# Designing a nanobody against a Tai4 family protein

The target is a Tai4 family protein from Vibrionaceae, one of the immunity proteins that protect bacteria from amidase toxins of the type VI secretion system. The binder is a 125-residue nanobody.

Target sequence: MEIRRLVGSIGITLCSLSATASPLSTQSDEQLFKNFALASCIATYYKGSDVAKDAITAMQGYREFSELPLESFFEVSYLLEKDDMASYKSKNGSIIELAYCVDFSNSDGVKKLYAKAKSEL

Starting nanobody: QVQLQESGGGLVQAGGSLRLSCAASGGTFTGYIMGWFRQAPGKEREFVAASAGRVGFAYYADSVRGRFTISRDNAKNTVYLEMNSLKPEDTAVYYCAAKTLIGGKITSSESYPFWGQGTQVTVSS

In silico complex, binder last:
Amino acid sequence: MEIRRLVGSIGITLCSLSATASPLSTQSDEQLFKNFALASCIATYYKGSDVAKDAITAMQGYREFSELPLESFFEVSYLLEKDDMASYKSKNGSIIELAYCVDFSNSDGVKKLYAKAKSEL
Amino acid sequence: QVQLQESGGGLVQAGGSLRLSCAASGGTFTGYIMGWFRQAPGKEREFVAASAGRVGFAYYADSVRGRFTISRDNAKNTVYLEMNSLKPEDTAVYYCAAKTLIGGKITSSESYPFWGQGTQVTVSS
Repeated sequence: MEIRRLVGSIGITLCSLSATASPLSTQSDEQLFKNFALASCIATYYKGSDVAKDAITAMQGYREFSELPLESFFEVSYLLEKDDMASYKSKNGSIIELAYCVDFSNSDGVKKLYAKAKSEL
Repeated sequence: QVQLQESGGGLVQAGGSLRLSCAASGGTFTGYIMGWFRQAPGKEREFVAASAGRVGFAYYADSVRGRFTISRDNAKNTVYLEMNSLKPEDTAVYYCAAKTLIGGKITSSESYPFWGQGTQVTVSS
């Protein structure tokens, strides 16, 4: 067994029984799902930025480390398409996308999708 | 009713690249999952890739991951499959398909009510 590859491949596609060094491998399915929702929101509303590109990569990681059904992650994208940001304006009228995205990841909608996904395991 | 039309198939040497297109009409793609499937002679139709949402979240079959890229252009109502590092075993008729999120597995062809006519991809060794 090639221990060097395990240690040198944190966050990379190396498969190992000893993958305890990766931060994603220690997150619960609930935490991975909420983080996926956050990353999806950032990817959507910061589109074209370097952080949005990073968020798209993060979404793949959060899904790959999860035992939840693939369909549940696609449902988050659909839920986000229906949400409304109008109430997240600052006093000067600018939209506070980050505040919306943090709240979206903790929303009842996302919680219900997680509960549905978990019940299908 | 959504109607799908593929284009971009053809003959290519192993190691080459092709880009398939799937144009949709008769409805908006908002809320649809767009998928690509393929069928080689004598084999069952198999899942290749799927994409959904404005951000273009994508999922790939293991056999094509890292070589194929699905993307979409919402303004043109079109989904693409960029195929790189093509192998003879990629030879198949490629189908574009669409479903809503209601029911069924994303990777199961039976879950998709809307299909294009297919486009032939042939990869010579």

The site is a helical surface involving target residues between Phe36 and Glu81, with a mix of aromatic, aliphatic and polar side chains. Numbering runs sequentially along each chain and follows no antibody scheme. None of these nanobodies has been made or tested, so all structures and binding effects are computed predictions.

Each variant is built on the running best and compared with it. Edits always refer to the binder, and target residues are identified as such.

## CDR2 and its neighbouring loops

Problem: After T30S/F57V, does predicted binding to the target go down?

Solution: Yes, it drops sharply, and the starting design remains the running best. In that design, Thr30 in CDR1 only grazes target Glu81, while Phe57 in CDR2 nestles among target Phe36, Met59, Gln60, Arg63, Phe73 and Phe74. The variant has no reliable modelled pose. Losing the large ring is the likelier cause, although the paired edits cannot be separated here.

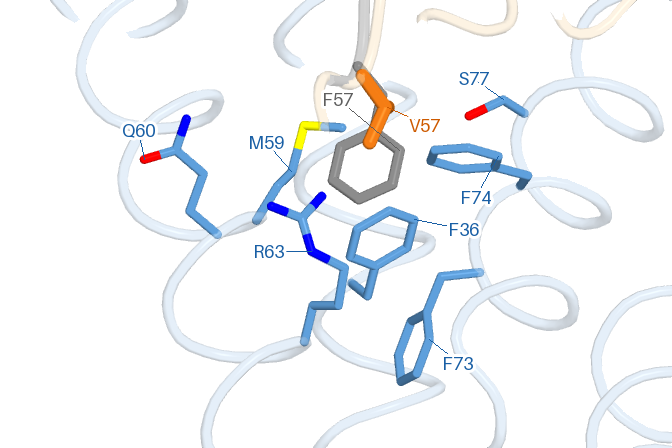
F57V beside target Phe36, Met59, Phe73 and Phe74, with the old side chain gray, the new one orange and target residues blue. The close-ups each come from a single predicted structure, whose polar contacts are dashed; only those that persist from model to model count as bonds in the text.

Problem: What is S51V/G53N likely to do to binding?

Solution: It is predicted to enhance it, and both CDR2 edits are carried forward. Position 51 brushes target Phe74 as either serine or valine. Gly53 hardly reaches target Ser77 and Glu81, whereas Asn53 hydrogen-bonds to Glu81, rests against target Tyr78 and also makes a backbone hydrogen bond with it.

Binder Tyr32 and Ile33 pick up contacts with target Tyr78, while Arg54, Val55 and Leu101 each give up some contact elsewhere. An amide plausibly suits this polar patch, but neither edit is tried alone.

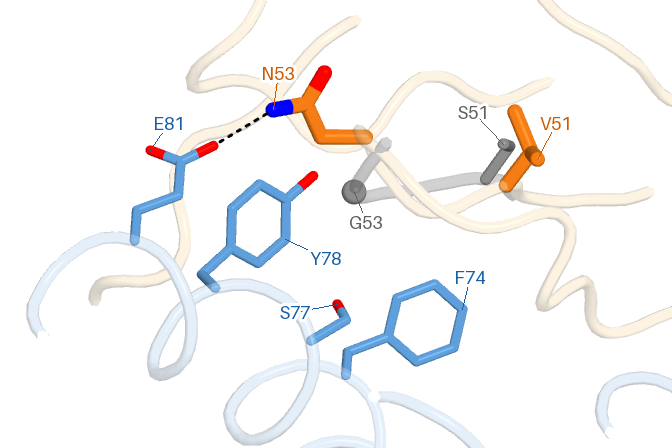
S51V and G53N with target Phe74, Ser77, Tyr78 and Glu81.

Problem: Is G31R/I106V predicted to be a gain-of-affinity pair?

Solution: Yes, predicted affinity improves, and both edits join the running best. In CDR1, Gly31 scarcely meets target Tyr78, while Arg31 forms a backbone hydrogen bond with it. In CDR3, Val106 keeps the isoleucine's packing against target Leu70, Glu71 and Phe74 and its backbone hydrogen bond to Glu71.

Nearby, binder Asn53 gains a hydrogen bond to target Ser77. Backbone bonds to target Tyr78 are reshuffled, with binder Leu101 gaining one and Tyr32 and Asn53 losing theirs. This rearrangement may explain the gain, but the credit belongs to the pair.

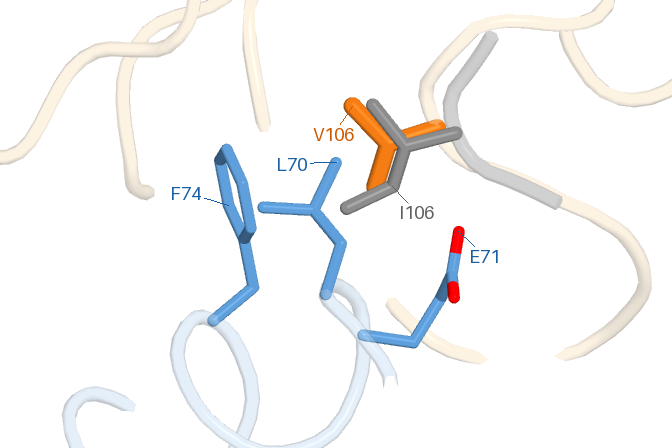
I106V with target Leu70, Glu71 and Phe74.

## The middle of CDR2

Problem: After F57S, does predicted binding go down?

Solution: Yes, by a large margin, so the running best keeps Phe57. Its ring fills a pocket lined by target Phe36, Met59, Gln60, Arg63, Leu70, Phe73 and Phe74. Serine makes only glancing contact, and neighbouring binder Ala58 loses its backbone hydrogen bond to target Gln60. New contacts elsewhere do not compensate. A small polar side chain probably leaves this largely hydrophobic pocket unfilled.

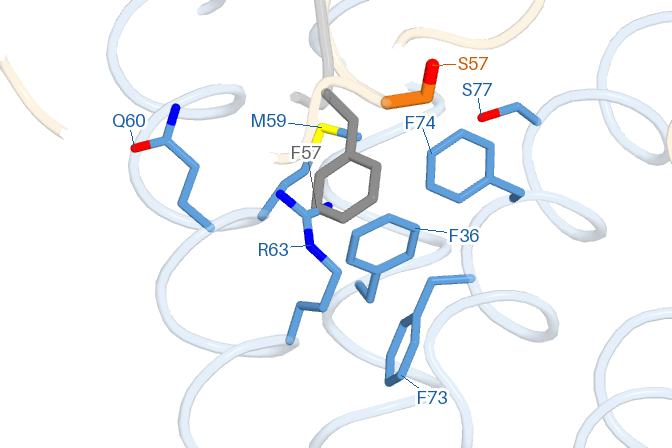
F57S with target Phe36, Met59, Arg63, Phe73 and Phe74.

Problem: What is N53H/F57H likely to do to binding?

Solution: It is expected to diminish it greatly, and neither edit is kept. His53 still lies against target Tyr78 but lacks the asparagine's hydrogen bond to target Ser77. His57 retains packing with target Phe36, Met59, Phe73 and Phe74 and hydrogen-bonds to Arg63, yet no longer packs against Gln60 or Leu70. Binder Ala58 and Leu101 also lose backbone hydrogen bonds. A smaller, more polar ring may suit the pocket poorly, though either edit could contribute.

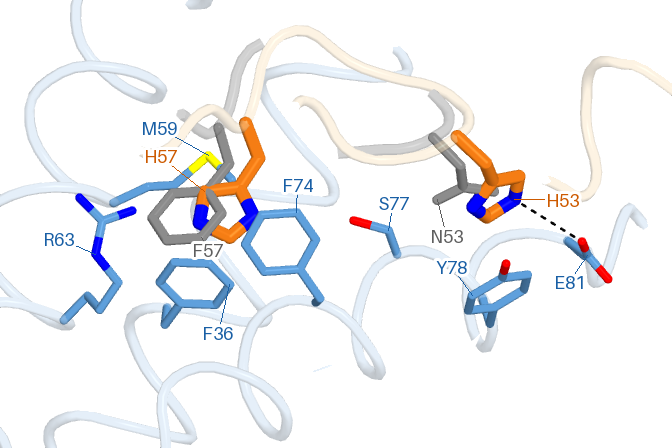
N53H and F57H with target Phe36, Met59, Arg63, Phe74, Ser77 and Tyr78.

Problem: Is V55N predicted to be a gain-of-affinity substitution?

Solution: Yes, modelled affinity improves, and this variant becomes the running best. Val55 sits only loosely near target Ser40, Thr44, Met59 and Ser77. Asn55 packs against Ser40, Met59 and Ser77, hydrogen-bonds to Ser40 and adds a backbone hydrogen bond with Ser77.

Binder Asn53 also regains its bond to target Glu81, while Leu101 loses its backbone bond to target Tyr78. The likely lesson is that a spot flanked by serine hydroxyls favors a side chain able to hydrogen-bond, which valine's cannot.

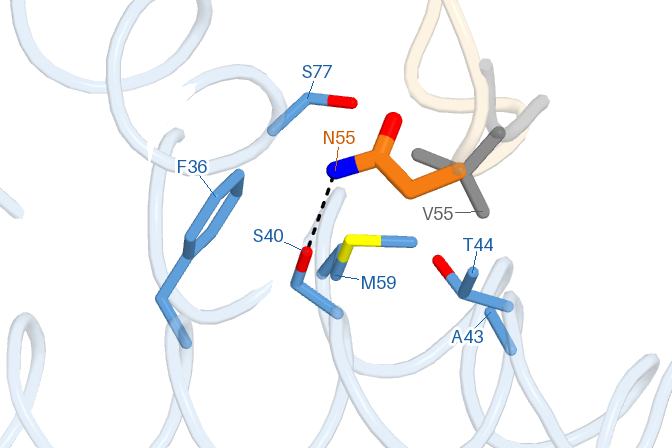
V55N with target Ser40, Thr44, Met59 and Ser77.

## CDR3 beside target Glu75 and Tyr78

Problem: After L101I, does predicted binding go down?

Solution: No, it stays about level, and the running best is unchanged. Leu101 leans on target Glu75 and Tyr78. Isoleucine, with the same size and hydrophobic character, preserves those contacts and also reaches target Phe74. The extra contact brings no evident benefit.

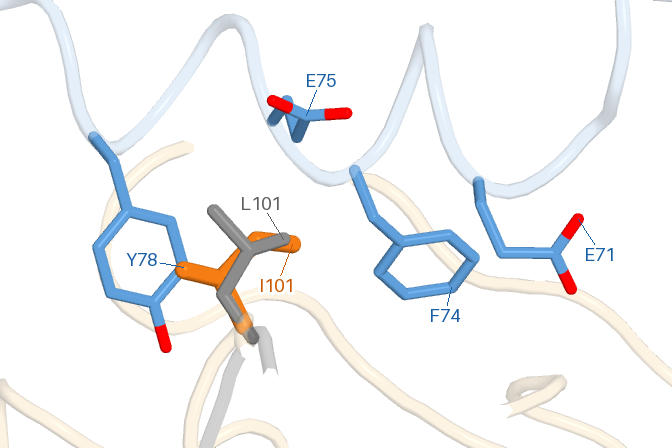
L101I with target Glu71, Phe74, Glu75 and Tyr78.

Problem: What is L101G likely to do to binding?

Solution: Probably very little, as predicted binding is about the same, and Leu101 stays. Glycine gives up the packing against target Glu75 and Tyr78 and has no persistent contact with the target. Together with the isoleucine result, this suggests that packing at position 101 contributes little, even though it is part of the interface.

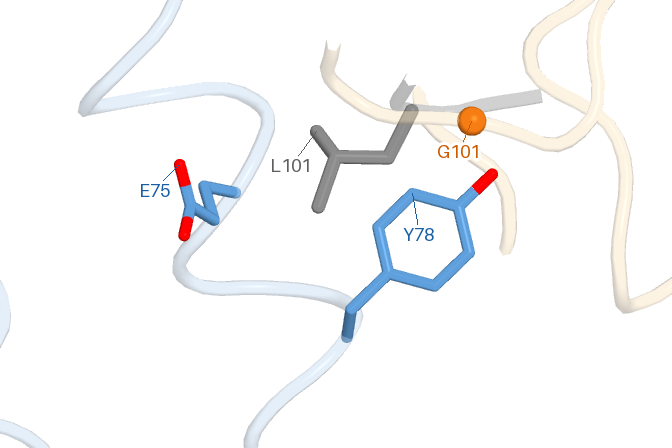
L101G with target Glu75 and Tyr78.

## Along CDR2

Problem: Is T30S/N53S predicted to be a gain-of-affinity pair?

Solution: No, it reduces predicted affinity, and both edits are dropped. Position 30 just grazes target Glu81 before and after. Ser53 preserves the hydrogen bonds to target Ser77 and Glu81 but loses the asparagine's packing against target Tyr78. Binder Asn55 also loses its packing and backbone bond with target Ser77, although Arg54 gains contact with target Thr44. The shorter side chain at 53 may support the loop less well, but an effect of T30S cannot be excluded.

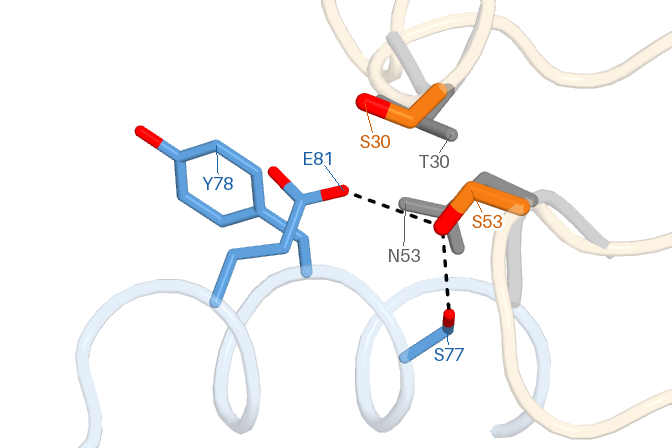
T30S and N53S with target Ser77, Tyr78 and Glu81.

Problem: After G56Y/A58L, does predicted binding go down?

Solution: Yes, steeply, and the running best stands. Gly56 has only slight contact with target Ile56, while tyrosine packs against target Ala43, Ile56 and Met59. With leucine at 58, that position's backbone hydrogen bond shifts from target Gln60 to Arg63.

Binder Asn53 and Phe57 gain contacts too, but hydrogen bonds are lost between binder Arg31 and target Tyr78, binder Arg54 and target Ser77, and binder Asn55 and target Ser40. The added bulk appears to reseat the loop, at a cost the new packing does not repay.

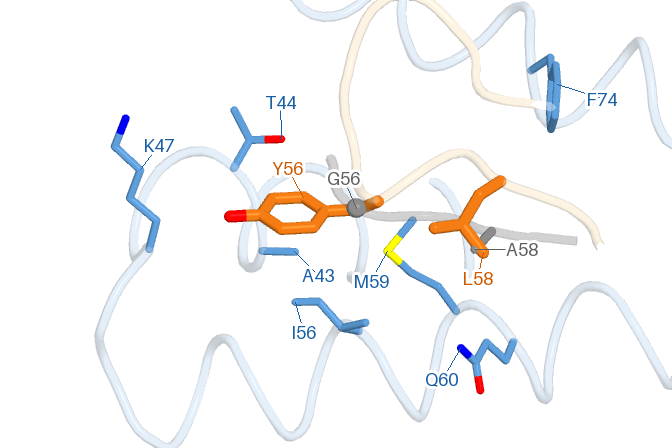
G56Y and A58L with target Ala43, Ile56, Met59 and Gln60.

Problem: What is Y59Q likely to do to binding?

Solution: Next to nothing is predicted, so Tyr59 remains. The tyrosine packs against target Arg63, Leu70 and Phe74. Glutamine keeps the contacts with Leu70 and Phe74 but not Arg63, and binder Ala50 loses its packing with target Phe74. An aromatic ring seems dispensable here, perhaps because glutamine is long enough to cover much of the same surface.

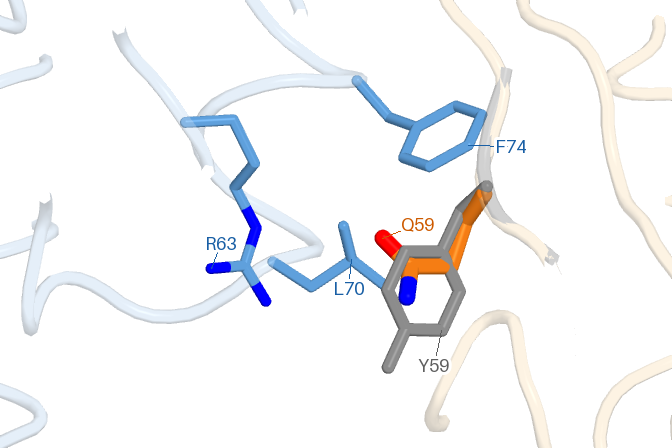
Y59Q with target Arg63, Leu70 and Phe74.

Problem: Is F57L predicted to be a gain-of-affinity substitution?

Solution: No, computed affinity falls heavily, and the edit is discarded. Leucine still meets target Phe36, Phe73 and Phe74, but loses the phenylalanine's packing against target Met59, Gln60, Arg63 and Leu70. Hydrophobicity alone is apparently insufficient. The pocket seems to need the reach and flat shape of the phenyl ring, which also fits the serine, valine and histidine variants.

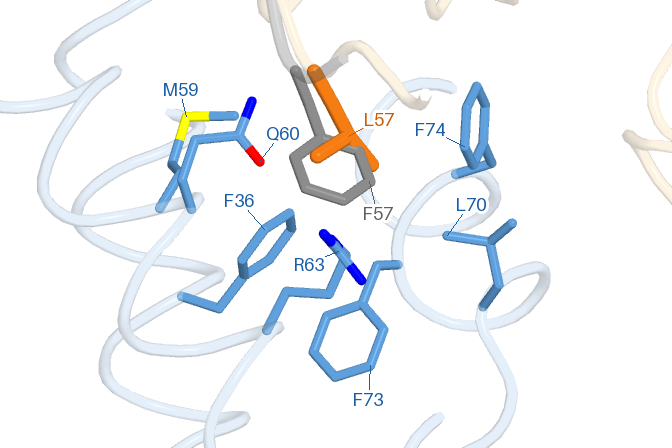
F57L with target Phe36, Met59, Gln60, Arg63, Leu70, Phe73 and Phe74.

## The surface around target Phe74 and Tyr78

Problem: After I33F/A50K, does predicted binding go down?

Solution: Yes, drastically, and neither edit is carried forward. In the running best, Ile33 in CDR1 lies against target Phe74 and Tyr78, and Ala50 in CDR2 also meets Phe74. The variant yields no dependable pose, so its contacts are unknown. Larger side chains may crowd this surface, and lysine could bury a charge, but the two edits cannot be judged separately.

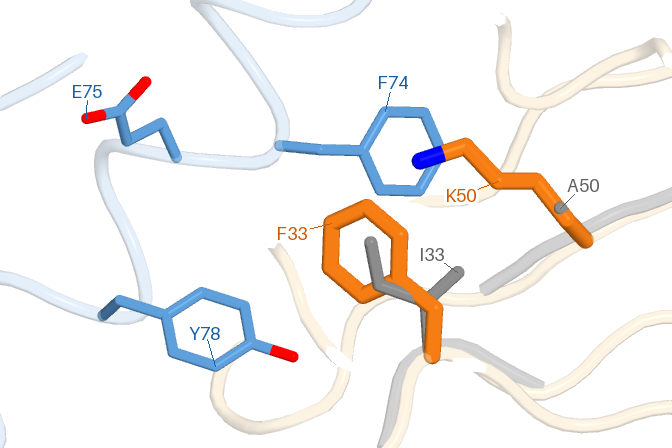
I33F and A50K, overlaid on the running best's pose, with target Phe74, Glu75 and Tyr78.

Problem: What is L101K likely to do to binding?

Solution: It is predicted to diminish it severely, so Leu101 is retained. The leucine rests against target Glu75 and Tyr78, and although lysine might seem a natural partner for the glutamate, the variant has no convincing modelled pose. Since glycine is tolerated, lost packing is an unlikely cause. The long, charged side chain may itself be disruptive, but the contacts do not show how.

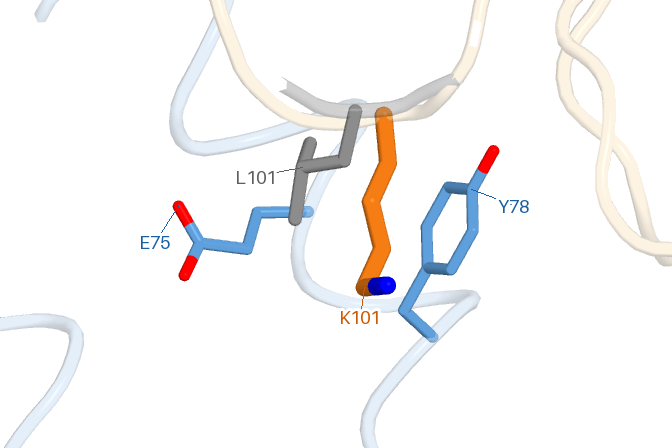
L101K, overlaid on the running best's pose, with target Glu75 and Tyr78.

Problem: Is N53V/V106K predicted to be a gain-of-affinity pair?

Solution: No, predicted affinity is far lower, and the running best is unchanged. There, Asn53 hydrogen-bonds to target Ser77 and Glu81 and packs against Tyr78. Val106 packs against target Glu71 and Phe74, with a backbone bond to Glu71. No trustworthy pose emerges for the variant. Valine at 53 cannot make side-chain hydrogen bonds, and lysine at 106 would bring charge to a partly hydrophobic contact, so either or both may be responsible.

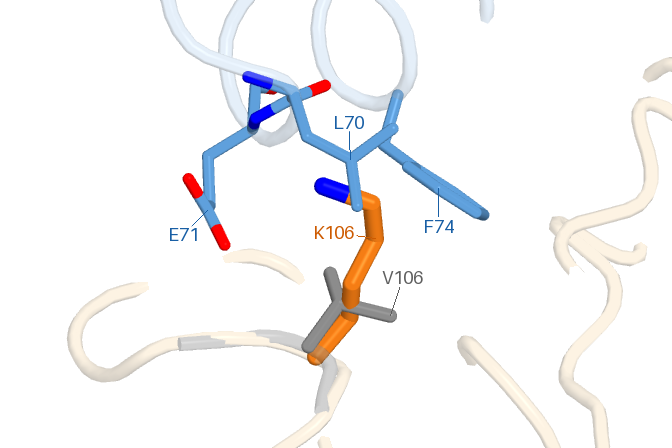
V106K, overlaid on the running best's pose, with target Leu70, Glu71 and Phe74.

## The whole interface

The best design overall carries G31R/S51V/G53N/V55N/I106V. It is predicted to bind far better than the starting nanobody, and its interface is modelled with confidence.

Final nanobody: QVQLQESGGGLVQAGGSLRLSCAASGGTFTRYIMGWFRQAPGKEREFVAAVANRNGFAYYADSVRGRFTISRDNAKNTVYLEMNSLKPEDTAVYYCAAKTLIGGKVTSSESYPFWGQGTQVTVSS

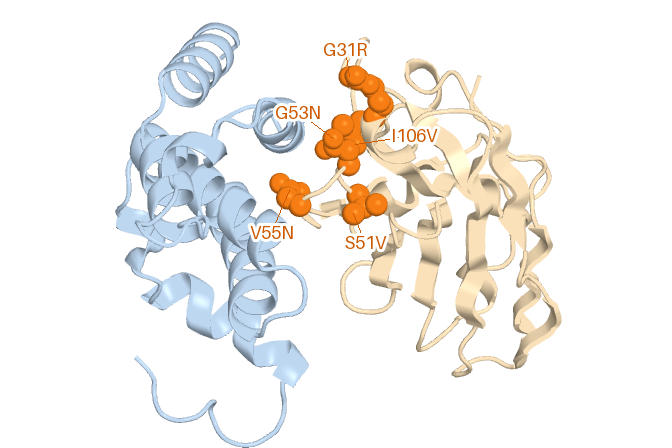
The whole final complex, with the target pale blue, the binder pale orange and side chains that differ from the start as orange spheres.

The predictions favor a binder anchored by phenylalanine at position 57, in the pocket lined by target Phe36, Met59, Phe73 and Phe74. Beside it, they favor hydrogen-bonding side chains: Asn55 at target Ser40 and Ser77 and, on evidence from paired edits, Asn53 at target Ser77, Tyr78 and Glu81. Compact nonpolar residues at binder positions 33, 50, 52 and 106 cover target Phe74, while Arg31 and Ala58 add backbone hydrogen bonds to target Tyr78 and Gln60.

There is some predicted freedom at binder position 59, which accepts glutamine, and at 101, which accepts isoleucine or glycine. The predictions argue against shrinking Phe57 or placing lysine at 101. With less certainty about the individual edits, they also argue against enlarging 56 and 58 together, crowding 33 and 50, or combining a nonpolar residue at 53 with lysine at 106.